# Reading a minibinder's interface with a DUF3168 domain-containing protein

We begin with a helical minibinder of 86 residues, lying against the strands and loops of its target, a DUF3168 domain-containing protein.

The target: MIQVVEYVNELLWDIADPLGIDVHYEEAVGENIQLPYMVFDLQSDATASKYSEKFTVTVNIWGVSEHFKKLDIASQEIYDAVVNRTVIDPCKSLSIQTDFISRMNLPVDDLEMRCKEVRFSLVKYRTSGHDTK

The starting design: MTQKELLEKAKEFIELLNNGKISEEDKKEVKTIAENILEIAKKNPESEDTSDYQYLIDLIKDFLENGPFDKEQVMAILFLFIMLFQ

This is the structural model for those sequences.
Amino acid sequence: MIQVVEYVNELLWDIADPLGIDVHYEEAVGENIQLPYMVFDLQSDATASKYSEKFTVTVNIWGVSEHFKKLDIASQEIYDAVVNRTVIDPCKSLSIQTDFISRMNLPVDDLEMRCKEVRFSLVKYRTSGHDTK
Amino acid sequence: MTQKELLEKAKEFIELLNNGKISEEDKKEVKTIAENILEIAKKNPESEDTSDYQYLIDLIKDFLENGPFDKEQVMAILFLFIMLFQ
């Protein structure tokens, strides 16, 4: 779980930082939350597989009218970064496969605000018998 | 088959399996690749993490016991092989 959160956080920051978009895990909290921002969460999928852990990642990207182009760009870059992607990192003992699930515009009461949602699957393959508990 | 050739084949099959584009002939080839990986894994004593090599060996032996083709099991074998030997 922690290793997957760190992977997704790094992937999203690599996209978000050049666009001036902040990244938060699970919730954006505090009095000085800056727009635009994205927030992501992980849901563990129920699985019988002894070989892997499976997650659904949901990313919500928030902004106002001046940010709408940046939100569209971020949404597309997340798609490009996760669609049918394989990552094998021996230094971190990390073996991941991602793929795109969906994207949509979430309804928002404020006409000047937009929330774009991107969802993708993430499968982490076990790297030792000790992880199979 | 050489270790380098096996690594390239493993990466190719990961992509094929992810795309759902694996034929019955491809399944036979995966079995051959797994047998070659097993041979290399048994002969590689240079690991501080010998339990990881044994896990790979156990995964392959379980796969070769002639059960139904299990995509997740094959992916686990291929990913672990690449991680340990690249």

The binder's helix 4 runs across the target from Tyr51, past Tyr125, to Ile88 and Pro90. Helix 3 meets the target's Tyr51 and its loop from Arg126 to Gly129, while helix 1 hydrogen-bonds to the target's Asn84 and Gln97.

Every structure and outcome here is computed, and none has been checked by experiment. At each step, a script makes replacements in the best binder so far, which we call the working design.

## Helices 1 and 4 on the target's strands

We start with N18Y, N19T and D62E. The binder's Asn18 hydrogen-bonds to the target's Gln97 and Asn19 to its Asn84, while Asp62 only grazes its Lys50 and Tyr51. The replacements leave a far weaker predicted binder. The variant cannot be placed reliably on the target, so we have no new contacts to read. Disturbing both of helix 1's bonding residues may be responsible, but that is a guess.

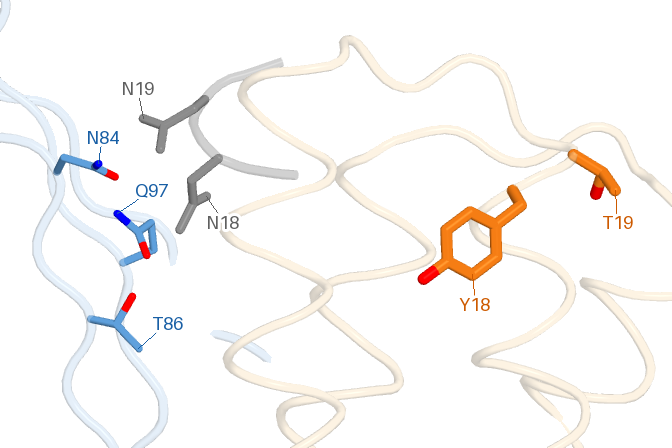
N18Y and N19T, laid onto the earlier pose near the target's Asn84, Thr86 and Gln97, with old side chains gray, new ones orange and target residues blue. The close-ups each come from a single predicted structure, whose polar contacts are dashed; the text follows the consensus of the predictions, so the two can differ.

Next come N19R, at that same bond to the target's Asn84, and I82L, where isoleucine rests against the target's Ile88. The pair is expected to leave affinity intact. Arginine merely brushes Asn84, while leucine keeps the nonpolar contact, so this hydrogen bond seems dispensable. We keep the starting design.

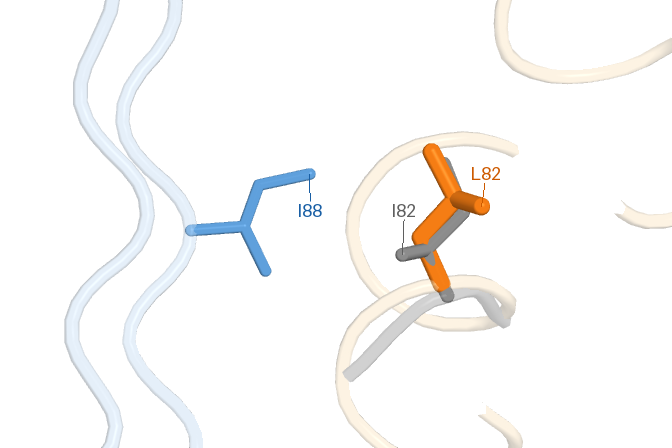
I82L beside the target's Ile88.

Now take E72D and L80N in helix 4. Glu72 hydrogen-bonds to the target's Ser52, and Leu80 lies against its Thr127. Relative to the working design, the predicted interaction is stronger, and both replacements go forward.

The shorter Asp72 bonds to the target's Ser49 and Ser52, touches Tyr51 and forms a salt bridge with Lys54. Asn80 bonds to the backbone of the target's Arg126. Elsewhere, the binder's Asp62 gains a bond to Tyr51, and its Met83 trades the target's Thr127 for Asp89 and Leu94. Short polar groups plausibly suit these polar surroundings, though we cannot divide the credit.

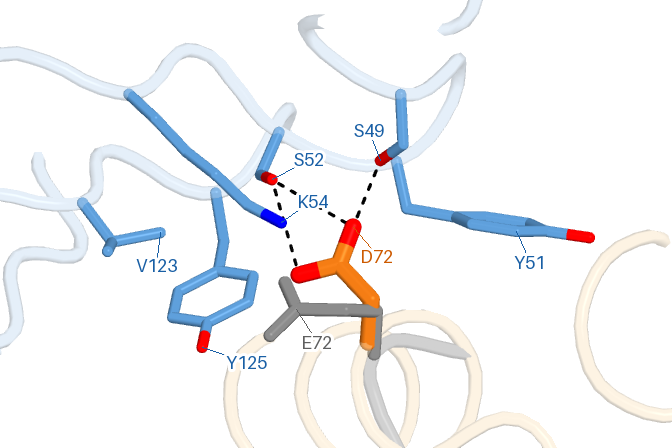
E72D among the target's Ser49, Tyr51, Ser52 and Lys54.

The next step combines N18H, at the contact with the target's Gln97, and F79L, where phenylalanine covers the target's Thr86, Ile88, Ser95 and Tyr125. This leaves a stronger predicted binder, and we adopt both.

His18 hydrogen-bonds to the target's Asn84 and Asp99 and lies against Arg85 and Gln97. Leu79 keeps the old contacts except Thr86. The binder's Asp72 also gains a bond to the target's Tyr125, and Met75 reaches its Gln97. Histidine's flat ring can donate and accept hydrogen bonds, which may suit this polar patch, but the smaller leucine could be helping too.

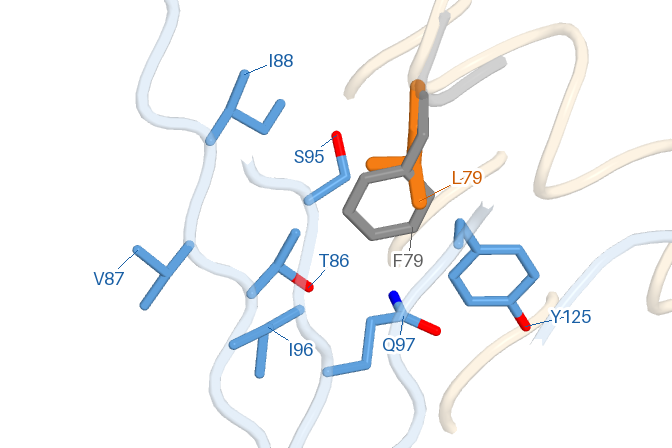
F79L near the target's Thr86, Ile88, Ser95 and Tyr125.

Then we have D52Q, I82V and M83L. The binder's Asp52 skims the target's Thr127 and Ser128, Ile82 touches its Ile88, and Met83 spreads over its Ile88 to Pro90 and Ser93 to Ser95. The trio is expected to raise affinity, and it joins the working design.

Gln52 bonds to the target's Ser93, Val82 stays on Ile88, and Leu83 sits against Ile88, Pro90, Ser93 and Thr127. Compact nonpolar side chains may fit this partly hydrophobic patch more neatly, although no replacement is tested alone.

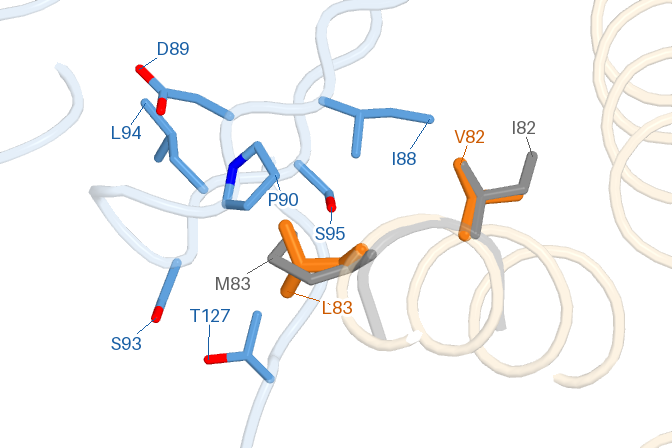
M83L and I82V near the target's Ile88, Pro90, Ser93 and Thr127.

## Along the binding face

Consider Q52N, at the bond to the target's Ser93, with M75Q, where methionine lies against the target's Gln97 and Tyr125. The predicted interaction is neither stronger nor weaker. The shorter Asn52 loses its bond, while Gln75 forms one with Gln97 and still touches Tyr125. Either these changes offset each other or neither matters much, and the working design stands.

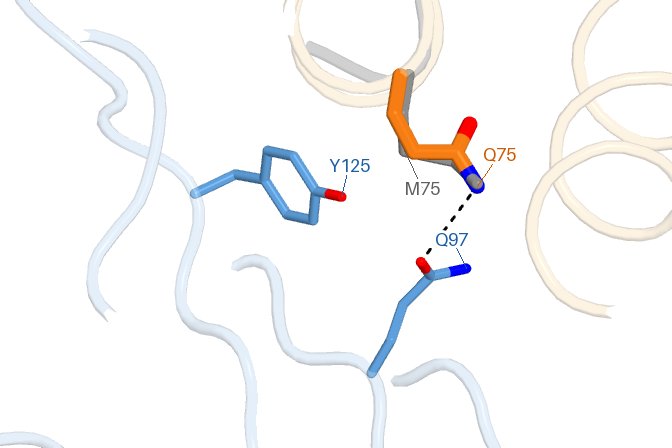
M75Q beside the target's Gln97 and Tyr125.

We turn to D62L and L83E. Asp62 now only skirts the target's Lys50 and Tyr51, and Leu83 occupies the patch around its Ile88 and Pro90. The result is a much weaker predicted binder.

Leu62 hardly meets the target. Glu83 bonds to the target's Ser95 and the backbone of Leu94, but the binder's His18 loses the target's Asp99, and Gln52 loses Ser93. The likely problem is a charge pressed against nonpolar residues: new hydrogen bonds need not repay the cost of stripping water from a carboxylate.

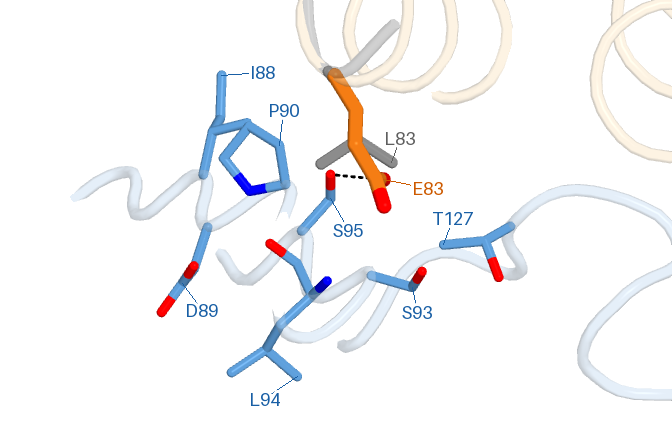
L83E among the target's Ile88, Pro90, Leu94 and Ser95.

What about H18L with D72M? His18 bonds to the target's Asn84 and Asp99, and Asp72 at this point touches its Tyr51 and bonds to its Tyr125. The pair is expected to lower affinity, and we set it aside. Leu18 touches only Asn84, and Met72 only Tyr125. Neither can reproduce the old hydrogen bonds, and losing histidine's broad polar contact is a plausible cause.

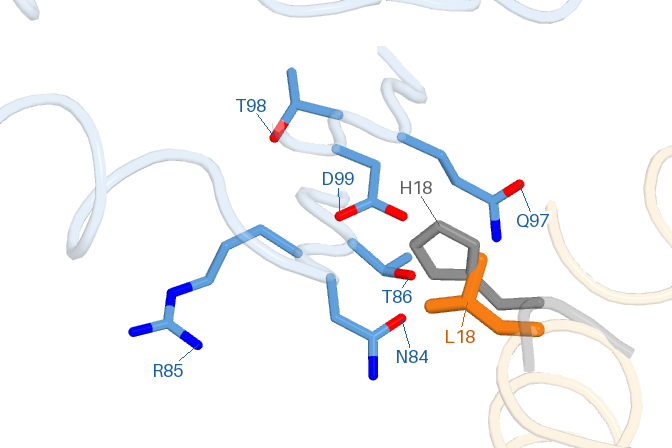
H18L near the target's Asn84, Arg85, Gln97 and Asp99.

In helix 3 we try S51R and D58Y. The binder's Ser51 grazes the target's Ser128, and Asp58 has no lasting contact. The modelled interaction is about as strong as before. Arg51 reaches the target's His130, while Tyr58 finds no partner. An extra touch at the rim apparently adds little, and neither is kept.

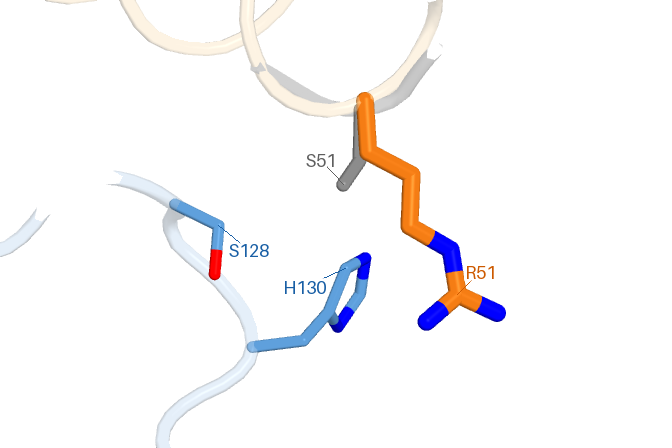
S51R near the target's Ser128 and His130.

## Around the target's Tyr51, Asn84 and Gln97

This step brings N19R, Q73Y and A76G. Asn19 bonds to the target's Asn84, Gln73 bonds to its Tyr51, and Ala76 nestles against that same tyrosine. Together they leave a weaker predicted binder.

Arg19 again only brushes Asn84, Tyr73 touches Tyr51 without the bond, and Gly76 loses Tyr51. Since N19R was tolerated earlier, suspicion falls on the other two. Glycine removes a snug methyl group and also tends to destabilize helices.

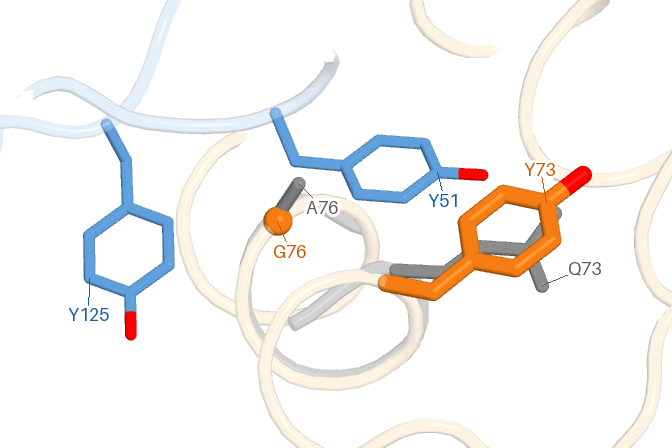
Q73Y and A76G near the target's Tyr51 and Tyr125.

Next are T2S, K31R and M75Q. Thr2 and Lys31 make no steady contact, and Met75 rests on the target's Gln97 and Tyr125. Affinity is expected to remain intact. Ser2 and Arg31 stay out of the interface, while Gln75 keeps both neighbours and bonds to Gln97. Methionine and glutamine, similar in length, seem interchangeable here.

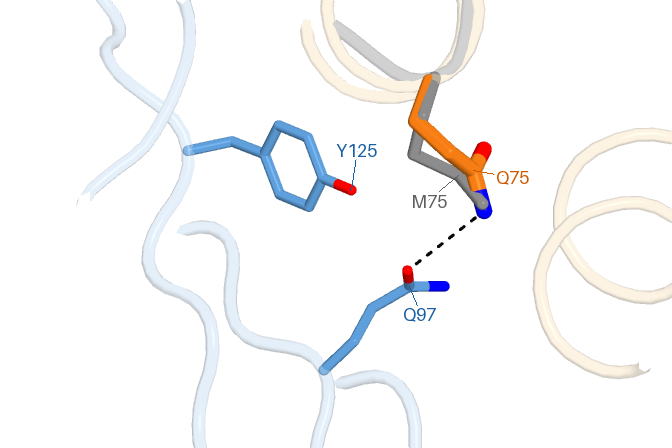
M75Q with the target's Gln97 and Tyr125.

Back in helix 1, we make I14V and E15D. Ile14 lightly touches the target's Thr86, Ile88 and Gln97, and Glu15 its Asn84 and Thr86. The predicted interaction becomes neither stronger nor weaker. Val14 keeps only faint contacts, Asp15 has no steady ones, and the binder's Leu79 gains the target's Gln97. These marginal positions probably had little to lose.

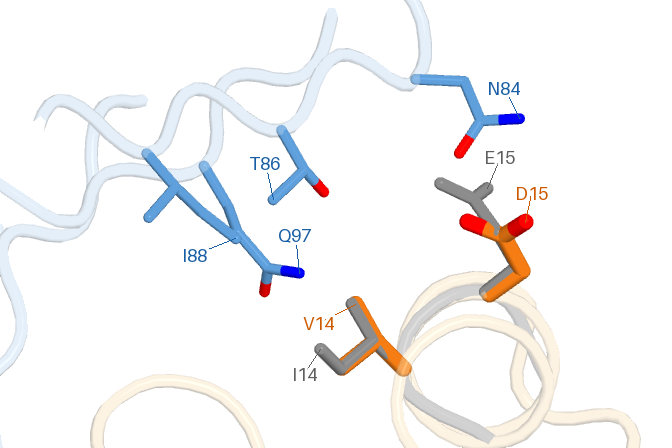
I14V and E15D near the target's Asn84, Thr86, Ile88 and Gln97.

Now D62K replaces the aspartate skirting the target's Lys50 and Tyr51, and D72Y replaces the one touching its Tyr51 and Tyr125. We are left with an equally good predicted binder. Lys62 has no steady partner, Tyr72 lies against the target's Ser49, and the binder's Gln73 loses its bond to Tyr51. Neither aspartate appears essential, though both remain in the working design.

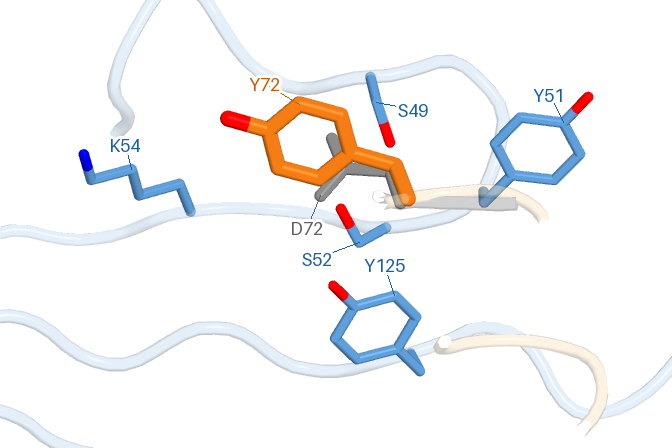
D72Y near the target's Ser49, Tyr51 and Tyr125.

Here are H18L, Q52N and G67P together. His18 bonds to the target's Asn84 and Asp99, Gln52 bonds to its Ser93, and Gly67 sits in a binder loop without steady contact. The combination is expected to lower affinity sharply.

Leu18 touches only the target's Gln97, Asn52 loses its bond, and Pro67 makes no contact. The binder's Met75 also loses Gln97. With Q52N tolerated before, losing histidine is the leading suspect, although that alone does not explain why this drop exceeds the earlier one with H18L.

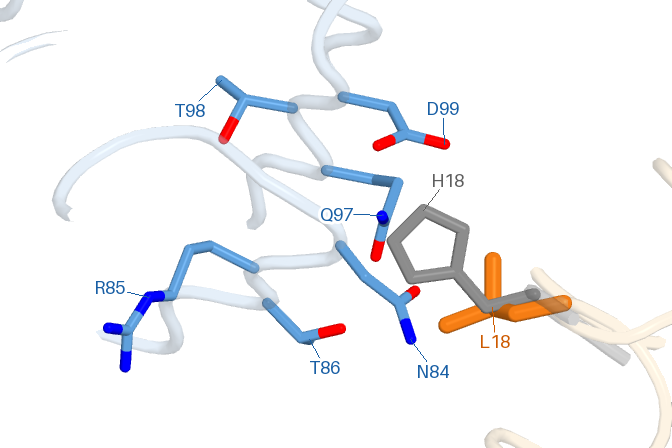
H18L beside the target's Asn84, Gln97 and Asp99.

## Helices 3 and 4 at the target's loops

We pair D58E, at a position with no steady contact, with D72Y, where aspartate meets the target's Tyr51 and Tyr125. The predicted interaction holds level with the working design. Glu58 finds no partner, and Tyr72 again settles against the target's Ser49, supporting the idea that this position has room for different chemistry.

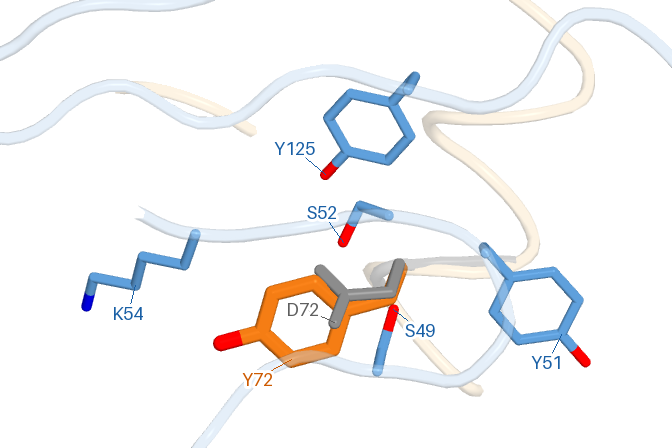
D72Y among the target's Ser49, Tyr51, Ser52 and Tyr125.

Then come D72E, N80L and Q86A. Asp72 bonds to the target's Tyr125, Asn80 bonds to its Arg126 backbone, and the binder's terminal Gln86 has no steady contact. These leave a binder predicted to be just as good.

Glu72 bonds to the target's Ser49 and pairs with Lys54, Leu80 returns to its Thr127, and Ala86 stays uninvolved. Notice that we have undone an earlier gain at no apparent cost, perhaps because the replacements adopted since then now support the interface.

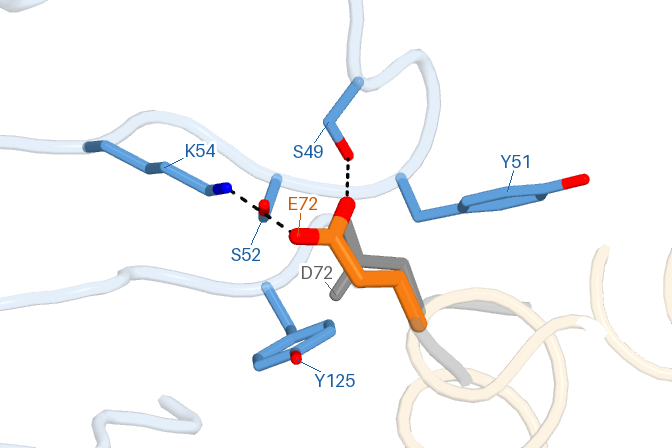
D72E near the target's Ser49, Lys54 and Tyr125.

Next we take Y55L, D70E and V82R. Tyr55 lies along the target's Arg126 to Gly129, Asp70 grazes its Tyr51, and Val82 touches its Ile88. Affinity is expected to fall steeply.

Leu55 covers only the target's Arg126 and Thr127, Glu70 still grazes Tyr51, and Arg82 sets a charged side chain against Ile88. The binder's His18, Asn19 and Asp72 also lose contacts. Both the missing aromatic ring and the charge beside a nonpolar residue could contribute.

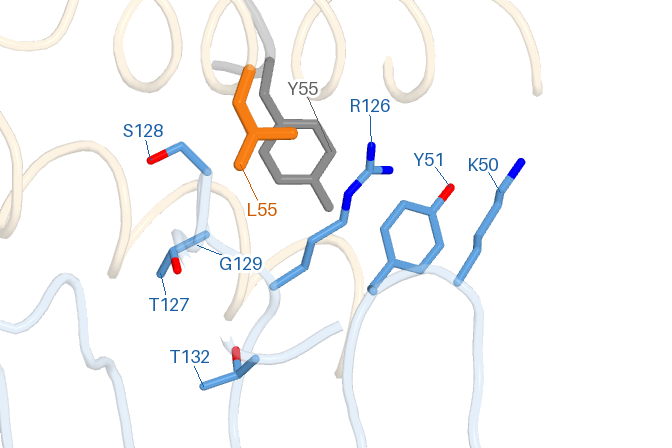
Y55L beside the target's loop from Arg126 to Gly129.

Now consider G67P, P68S and Q73M. The binder's Gly67 and Pro68 have no steady contacts, while Gln73 bonds to the target's Tyr51. The computed interaction is neither stronger nor weaker. Pro67 and Ser68 remain uninvolved, and Met73 lies against Tyr51 without a hydrogen bond. That bond looks optional, which points more toward A76G, or tyrosine's bulk at 73, for the earlier loss.

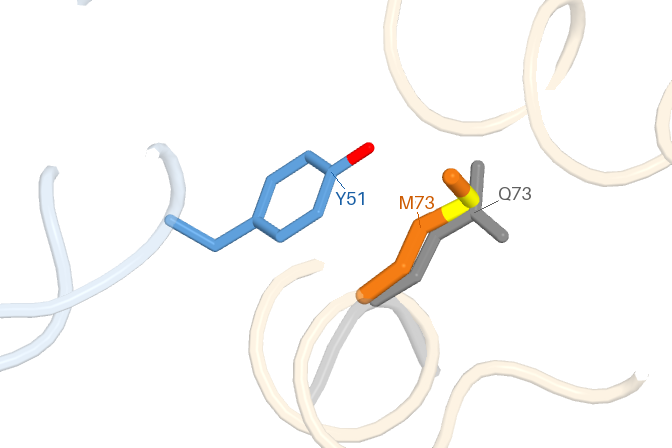
Q73M beside the target's Tyr51.

We also try N19Y and L59R. Asn19 bonds to the target's Asn84, and Leu59 rests against its Tyr51. The pair leaves a weaker predicted binder. Tyr19 keeps the bond and Arg59 still touches Tyr51, so the contacts do not explain the loss. A charge in leucine's place may be unwelcome there.

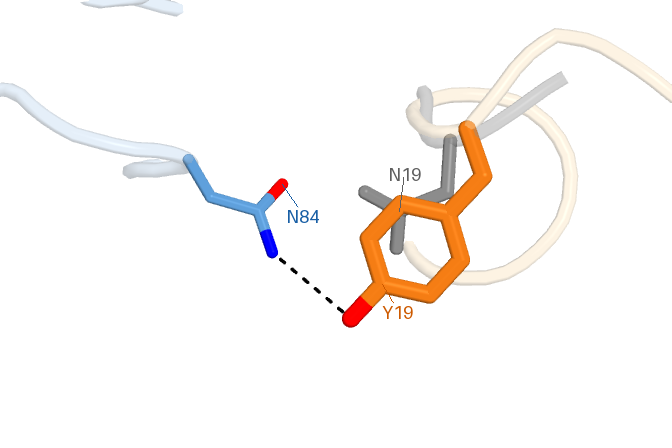
N19Y beside the target's Asn84.

## The interface as a whole

The best design carries N18H, D52Q, E72D, F79L, L80N, I82V and M83L. It is predicted to bind far better than the start, with a confidently modelled interface.

Its sequence: MTQKELLEKAKEFIELLHNGKISEEDKKEVKTIAENILEIAKKNPESEDTSQYQYLIDLIKDFLENGPFDKDQVMAILLNFVLLFQ

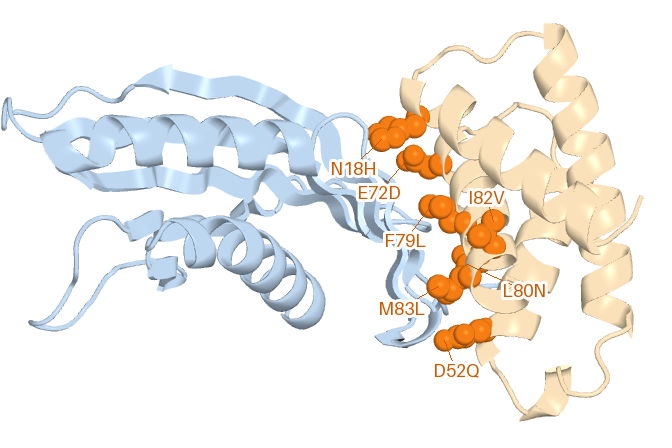
The final complex, with the target pale blue, the binder pale orange and side chains that differ from the start as orange spheres.

So what does this target want? The predictions favor compact nonpolar side chains at binder positions 79, 82 and 83, around the target's Ile88. They favor histidine at 18, bonding to the target's Asn84 and Asp99, and tyrosine at 55, along its Arg126 to Gly129 loop. Beside the target's Tyr51, they favor keeping the binder's Leu59 and Ala76.

There is more freedom at binder positions 52, 72, 73, 75 and 80, where individual hydrogen bonds can come and go with little predicted effect. Since the replacements came in groups, the warnings are inferences: avoid charges at 82 and 83, and probably at 59, and avoid leucine or tyrosine at 18, a smaller side chain at 55, and glycine at 76.